The target is a CGCGG family rSAM-modified RiPP protein from Bacillaceae: MKQDQSWSASLEHGEYAHDQALVIQHSIEAVDETATGTYVNLVTPNEFGNPEEYLTEVLIEKFGSSINVQYKDECGCGGHVLRVYK

The starting design is a 71-residue minibinder: PPSPKEAYRAFREFAFEEQRRRAEALGRPGPAAVGQTREDQEEAFRIFRERYGGEIPEEAFRFIEREIRLL

The site spans a target strand (W7 to S10), the loop after it (E12, H13), a helix face (H26, E29, A30) and the loop around C77. Target Y39, V81 and R83 meet the binder's C-terminus. All structures and binding outcomes here are computed rather than measured. Each mutant is built on, and compared with, the best design so far, called the template.

## Mutant 1: Y8K/A32V

Binder Y8, in helix 1, rests on target G76 and C77; loop residue A32 grazes target K2, W7 and E33. The calculation strongly disfavors the pair. No reliable pose emerges, so blaming the lost ring is only a guess.

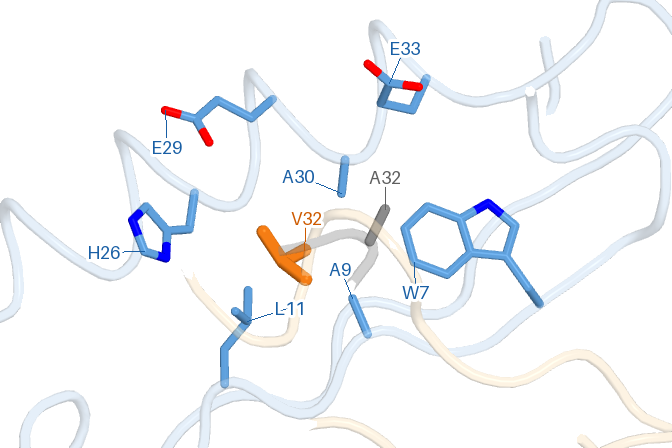
A32V near target W7, E29 and E33, with the old side chain gray, the new orange and target residues blue. Throughout, dashed lines are the polar contacts of just the one model drawn; some don't hold up in repeat predictions, and the text doesn't count them.

## Mutant 2: R12L/F16H

In helix 1, R12 hydrogen-bonds to target S10, forms a salt bridge with target E12 and touches target V43 and C77. Binder F16 lies against target H13 and Y16. Predicted binding is far worse. The binder cannot be placed confidently, perhaps because leucine cannot supply arginine's polar bonds.

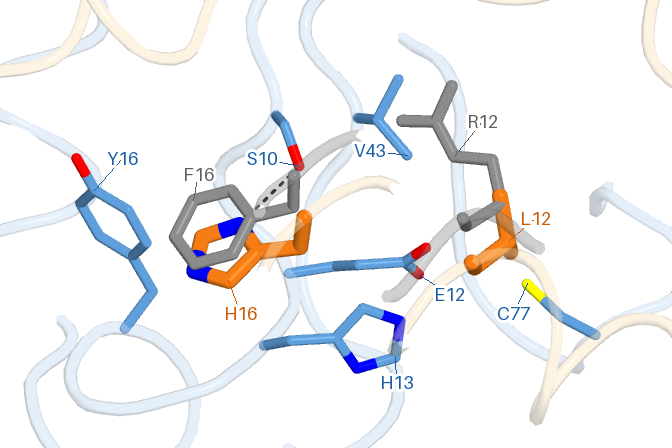
R12L/F16H with target S10, E12, H13 and Y16.

## Mutant 3: A32E/E67Q

Binder A32 skims target K2, W7 and E33, while E67 in helix 3 skims target G76. This mutant is predicted to bind worse. Q67 reaches target C75, but binder R12 loses its bond to target S10. The new glutamate may be unwelcome near target E33.

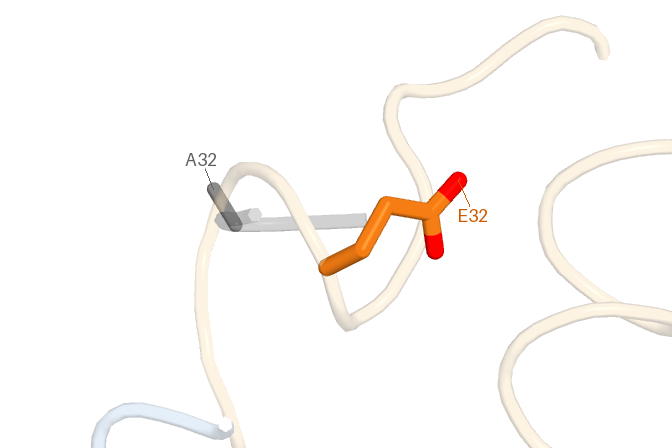
A32E, with the old binder laid onto the new pose and no target residue close enough to draw.

## Mutant 4: E13L/R20K/Q36M

In helix 1, E13 contacts target H13 and R20 brushes target E15; loop residue Q36 pairs backbones with target S8. The calculation favors this mutant, which becomes the template. L13 and M36 preserve those contacts, and K20 makes no lasting one, leaving the gain unexplained.

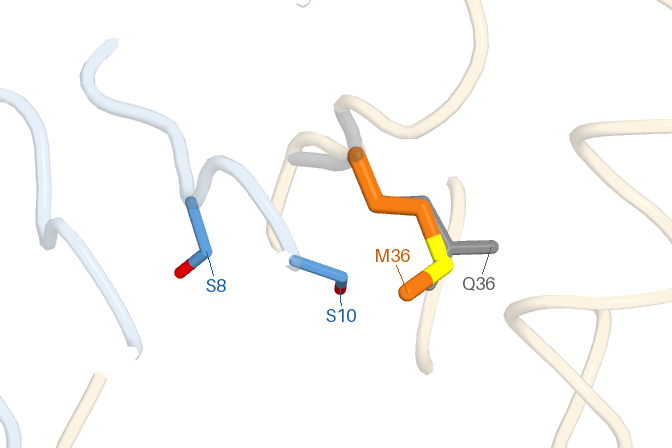
Q36M beside target S8 and S10.

## Mutant 5: Y8F/R12E/V34L

Binder Y8 touches target C77, R12 bonds to target S10 and E12, and loop residue V34 pairs backbones with target S10. The combination is heavily disfavored by the calculation. F8 retains its contact, but L34 loses the backbone bond, and the new glutamate faces target E12, suggesting charge repulsion.

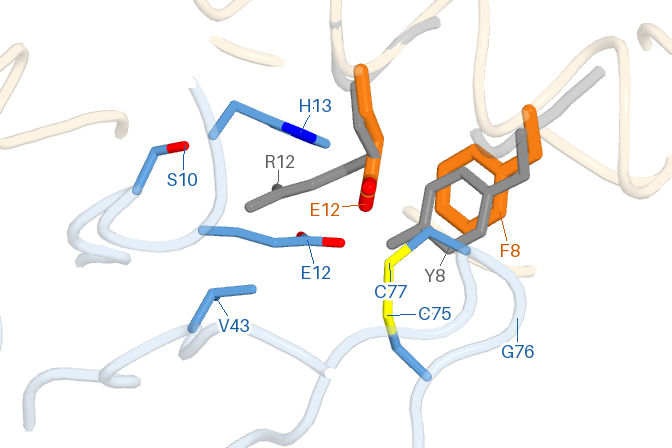
Y8F/R12E with target S10, E12, G76 and C77.

## Mutant 6: G30Y/T37L

In the binder's long loop, G30 grazes target H26 and E29, and T37 leans on target Q5. Much worse binding is predicted. L37 keeps its partner and Y30 finds target Y16, but binder P31 leaves target E29. The loop may need glycine's flexibility.

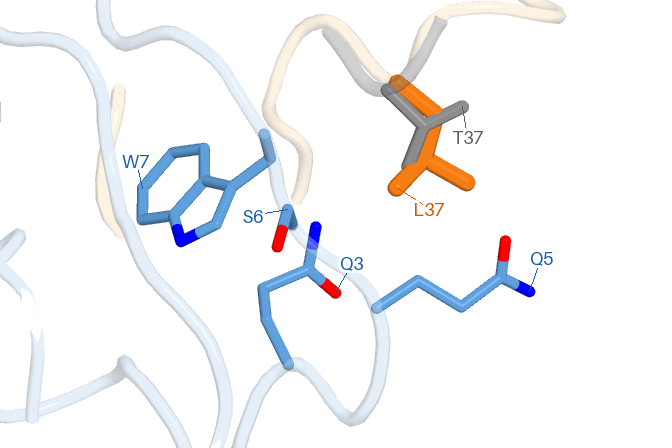
T37L near target Q3, Q5, S6 and W7.

## Mutant 7: F16Y/A33E/V34A

Binder F16 meets target H13 and Y16, A33 has no stable partner, and V34 bonds to the backbone of target S10. The calculation strongly disfavors these mutations. The pose shifts, that bond disappears, and the ring trades target Y16 for S10. Either the added hydroxyl or the smaller residue 34 could unseat the loop.

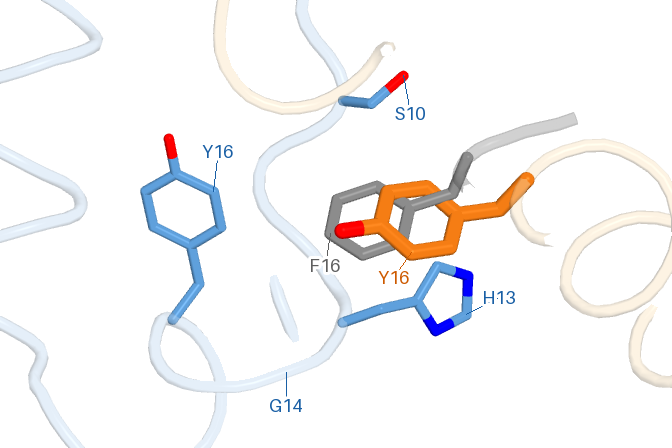
F16Y among target S10, H13, G14 and Y16.

## Mutant 8: L13K/L71I

Binder L13 sits against target H13, and the terminal L71 bonds through its backbone to target Y39. This pair is predicted to bind far worse. I71 keeps the bond while K13 hardly reaches target H13, so lost nonpolar packing may contribute.

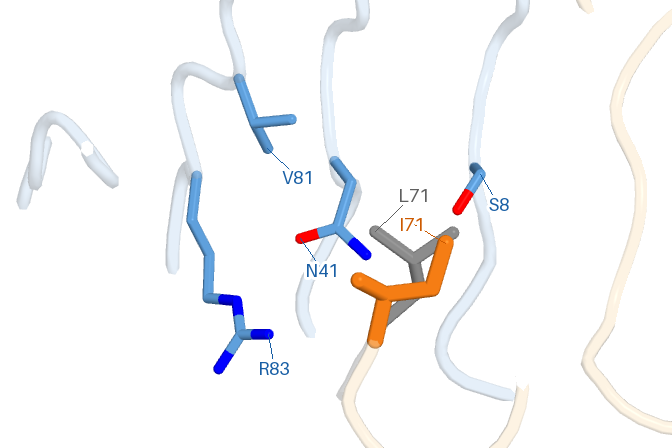
L71I with target N41, V81 and R83.

## Mutant 9: E39R/G53R

E39, in helix 2, brushes target Q5, and loop residue G53 has no regular contact. Predicted binding is about unchanged, and the template stays. Neither arginine engages the target, which probably explains the tolerance.

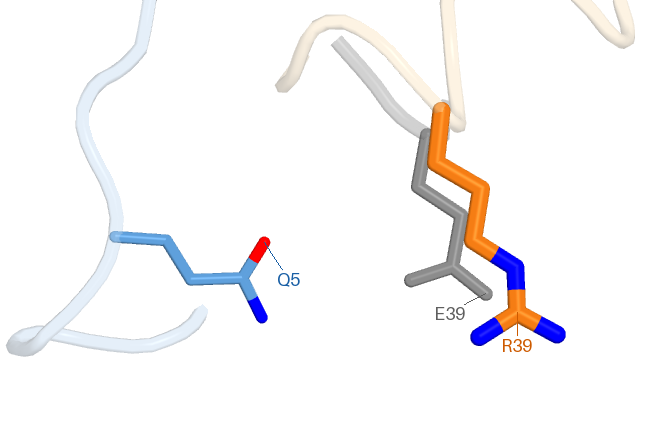
E39R near target Q5.

## Mutant 10: Y8D/M36F/E39N

Binder Y8 contacts target C77, M36 pairs with target S8, and E39 skims target Q5. The calculation disfavors the trio by a wide margin. F36 adds packing against target S8 and S10, but D8 scarcely meets the C77 loop. A short, charged side chain is probably a poor substitute for the ring.

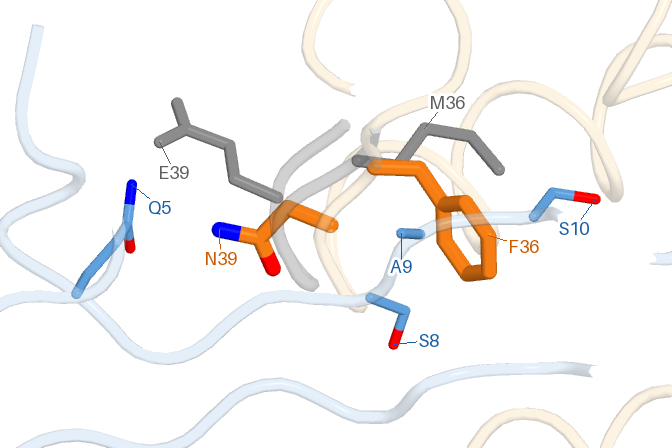
M36F/E39N with target Q5, S8 and S10.

## Mutant 11: Y8M/R38I

Binder Y8 rests on target C77, while R38 in helix 2 grazes target S6 and Y39. The prediction is worse binding. M8 holds the contact and I38 has none; losing either the flat ring or the arginine could matter.

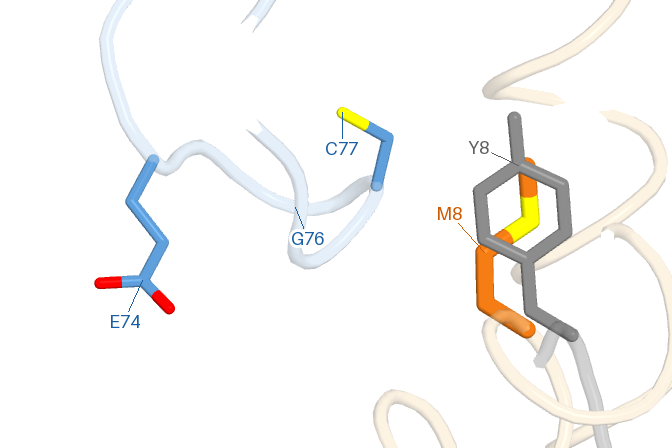
Y8M beside target E74, G76 and C77.

## Mutant 12: R12L/L71F

Binder R12 bonds to target S10 and E12, and L71 to target Y39. Predicted binding falls steeply. As in the earlier R12L mutant, no dependable pose appears, pointing to the arginine without isolating it.

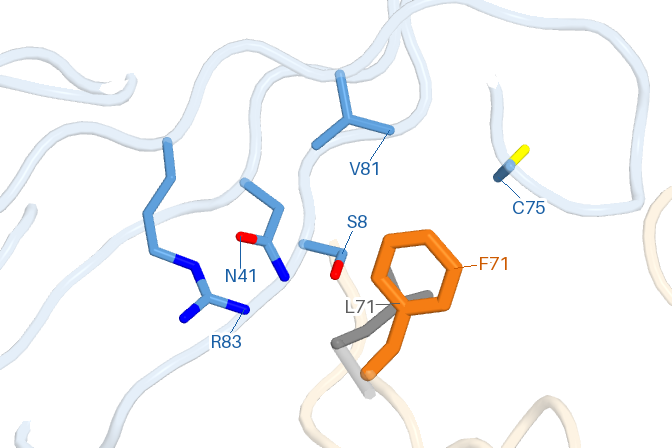
L71F near target N41, V81 and R83.

## Mutant 13: K5H/R9K

Early in helix 1, K5 contacts target G76 and R9 brushes target C77. The calculation is indifferent, so the template stands. H5 keeps its partner and K9 settles against target C77, suggesting some latitude at both positions.

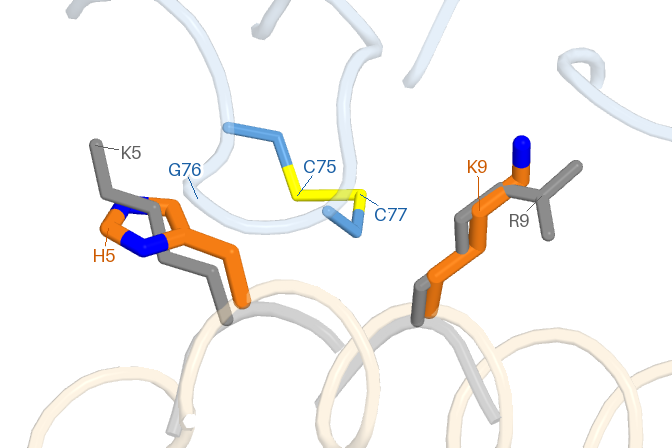
K5H/R9K with target C75, G76 and C77.

## Mutant 14: E42L/R51E

Neither E42 nor R51, both in helix 2, consistently touches the target. The mutant is predicted to bind far better and becomes the template. The new residues also lack steady contacts, yet binder Q19 gains a hydrogen bond to the backbone of target S10, and F16 reaches target G14. The effect may be indirect, through the binder's own packing.

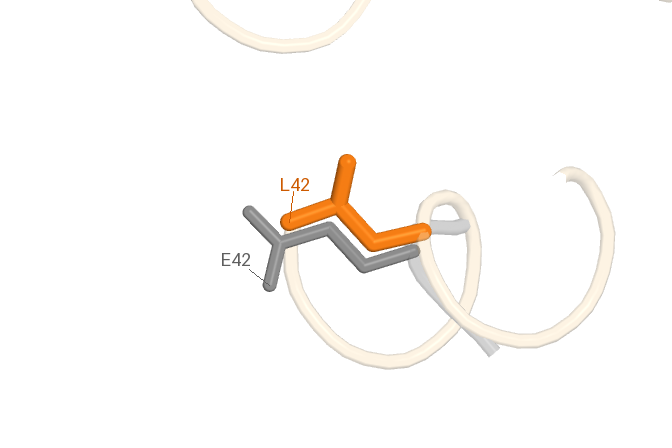
E42L, with no target residue near enough to draw.

## Mutant 15: P31Y/Q41Y

Binder P31 nestles among target W7, A9, L11 and H26, and Q41 in helix 2 hydrogen-bonds to target S8. The calculation disfavors the change. In a shifted pose, Y31 meets target E29 instead and Y41 touches target S8 without bonding. Tyrosine is probably too large for proline's niche.

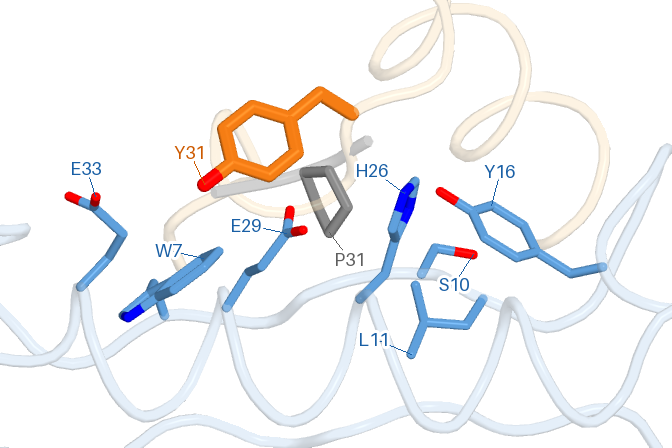
P31Y with target W7, L11, H26 and E29.

## Mutant 16: R9Y/M36Q/L71T

Binder R9 now bonds to the backbone of target G76 and C77, M36 to target S8, and L71 to target Y39 while touching target N41. This mutant is expected to bind much worse. Q36 keeps its bond, but Y9 offers only packing and T71 only glancing contact. The lost hydrogen bonds are a plausible cause.

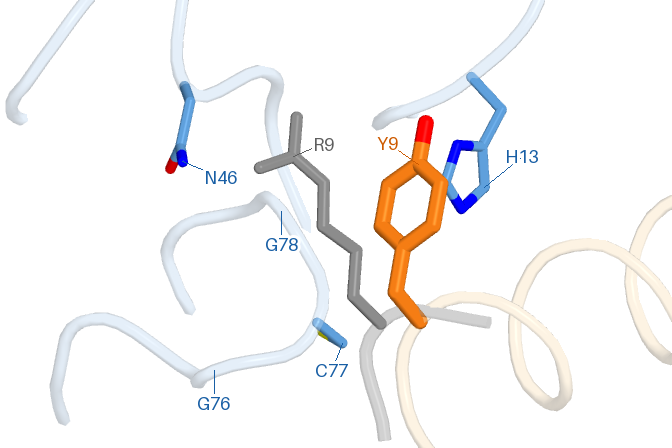
R9Y near target H13, C77 and G78.

## Mutant 17: R38H/E67V

Binder R38 skims target S6 and Y39, and E67 lies near the similarly charged target D73. The pair is strongly disfavored by the calculation. Neither replacement holds a contact, and binder R12 loses its bond to target S10. Such indirect losses may outweigh any relief from repulsion.

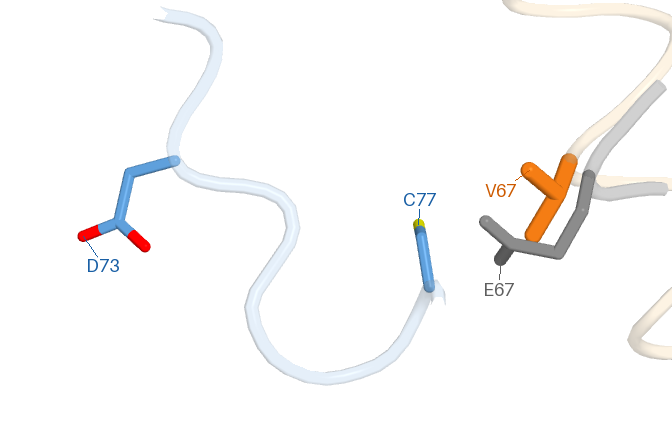
E67V with target D73 and C77.

## Mutant 18: R9T/E67Q

Binder R9 bonds to the backbone of target G76 and C77, while E67 neighbors target D73. Better binding is predicted, and both mutations are kept. T9 hydrogen-bonds to the backbone of target C77, and Q67 grazes target C75. Glutamine plausibly removes repulsion while staying polar, though its share is uncertain, and it did not rescue A32E earlier.

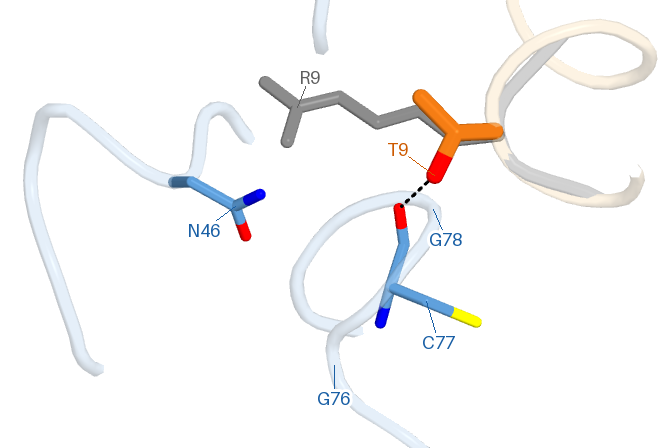
R9T beside target G76, C77 and G78.

## The resulting design

Mutant 18 is the overall best, carrying R9T/E13L/R20K/Q36M/E42L/R51E/E67Q, and is predicted to bind far better than the start: PPSPKEAYTAFRLFAFEEQKRRAEALGRPGPAAVGMTREDQLEAFRIFREEYGGEIPEEAFRFIERQIRLL

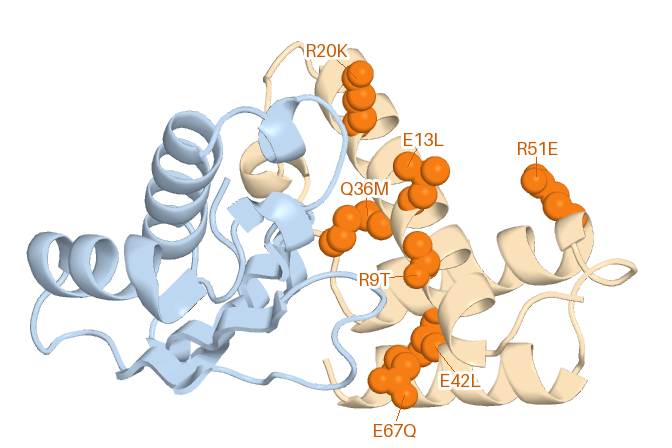
The final complex, with the target pale blue, the binder pale orange and side chains that differ from the start as orange spheres.

The predictions favor a helix 1 with an aromatic residue at 8 against the target's C77 loop, arginine at 12 for target S10 and E12, and leucine at 13 and phenylalanine at 16 against target H13. Binder T9, Q19 and Q41 supply hydrogen bonds to target C77, S10 and S8, respectively.

They also favor a compact proline at 31 beside target L11 and H26, backbone pairing between residue 36 and target S8, and a terminal leucine against target N41 and V81. Neutral, polar Q67 and the noncontacting pair L42/E51 accompany predicted gains.

Because mutations came in groups, these individual preferences remain inferences. The calculations argue against replacing binder R12, putting charge at position 8, adding bulk at 30 or 31, and disturbing the backbone bonds at 34 and 71.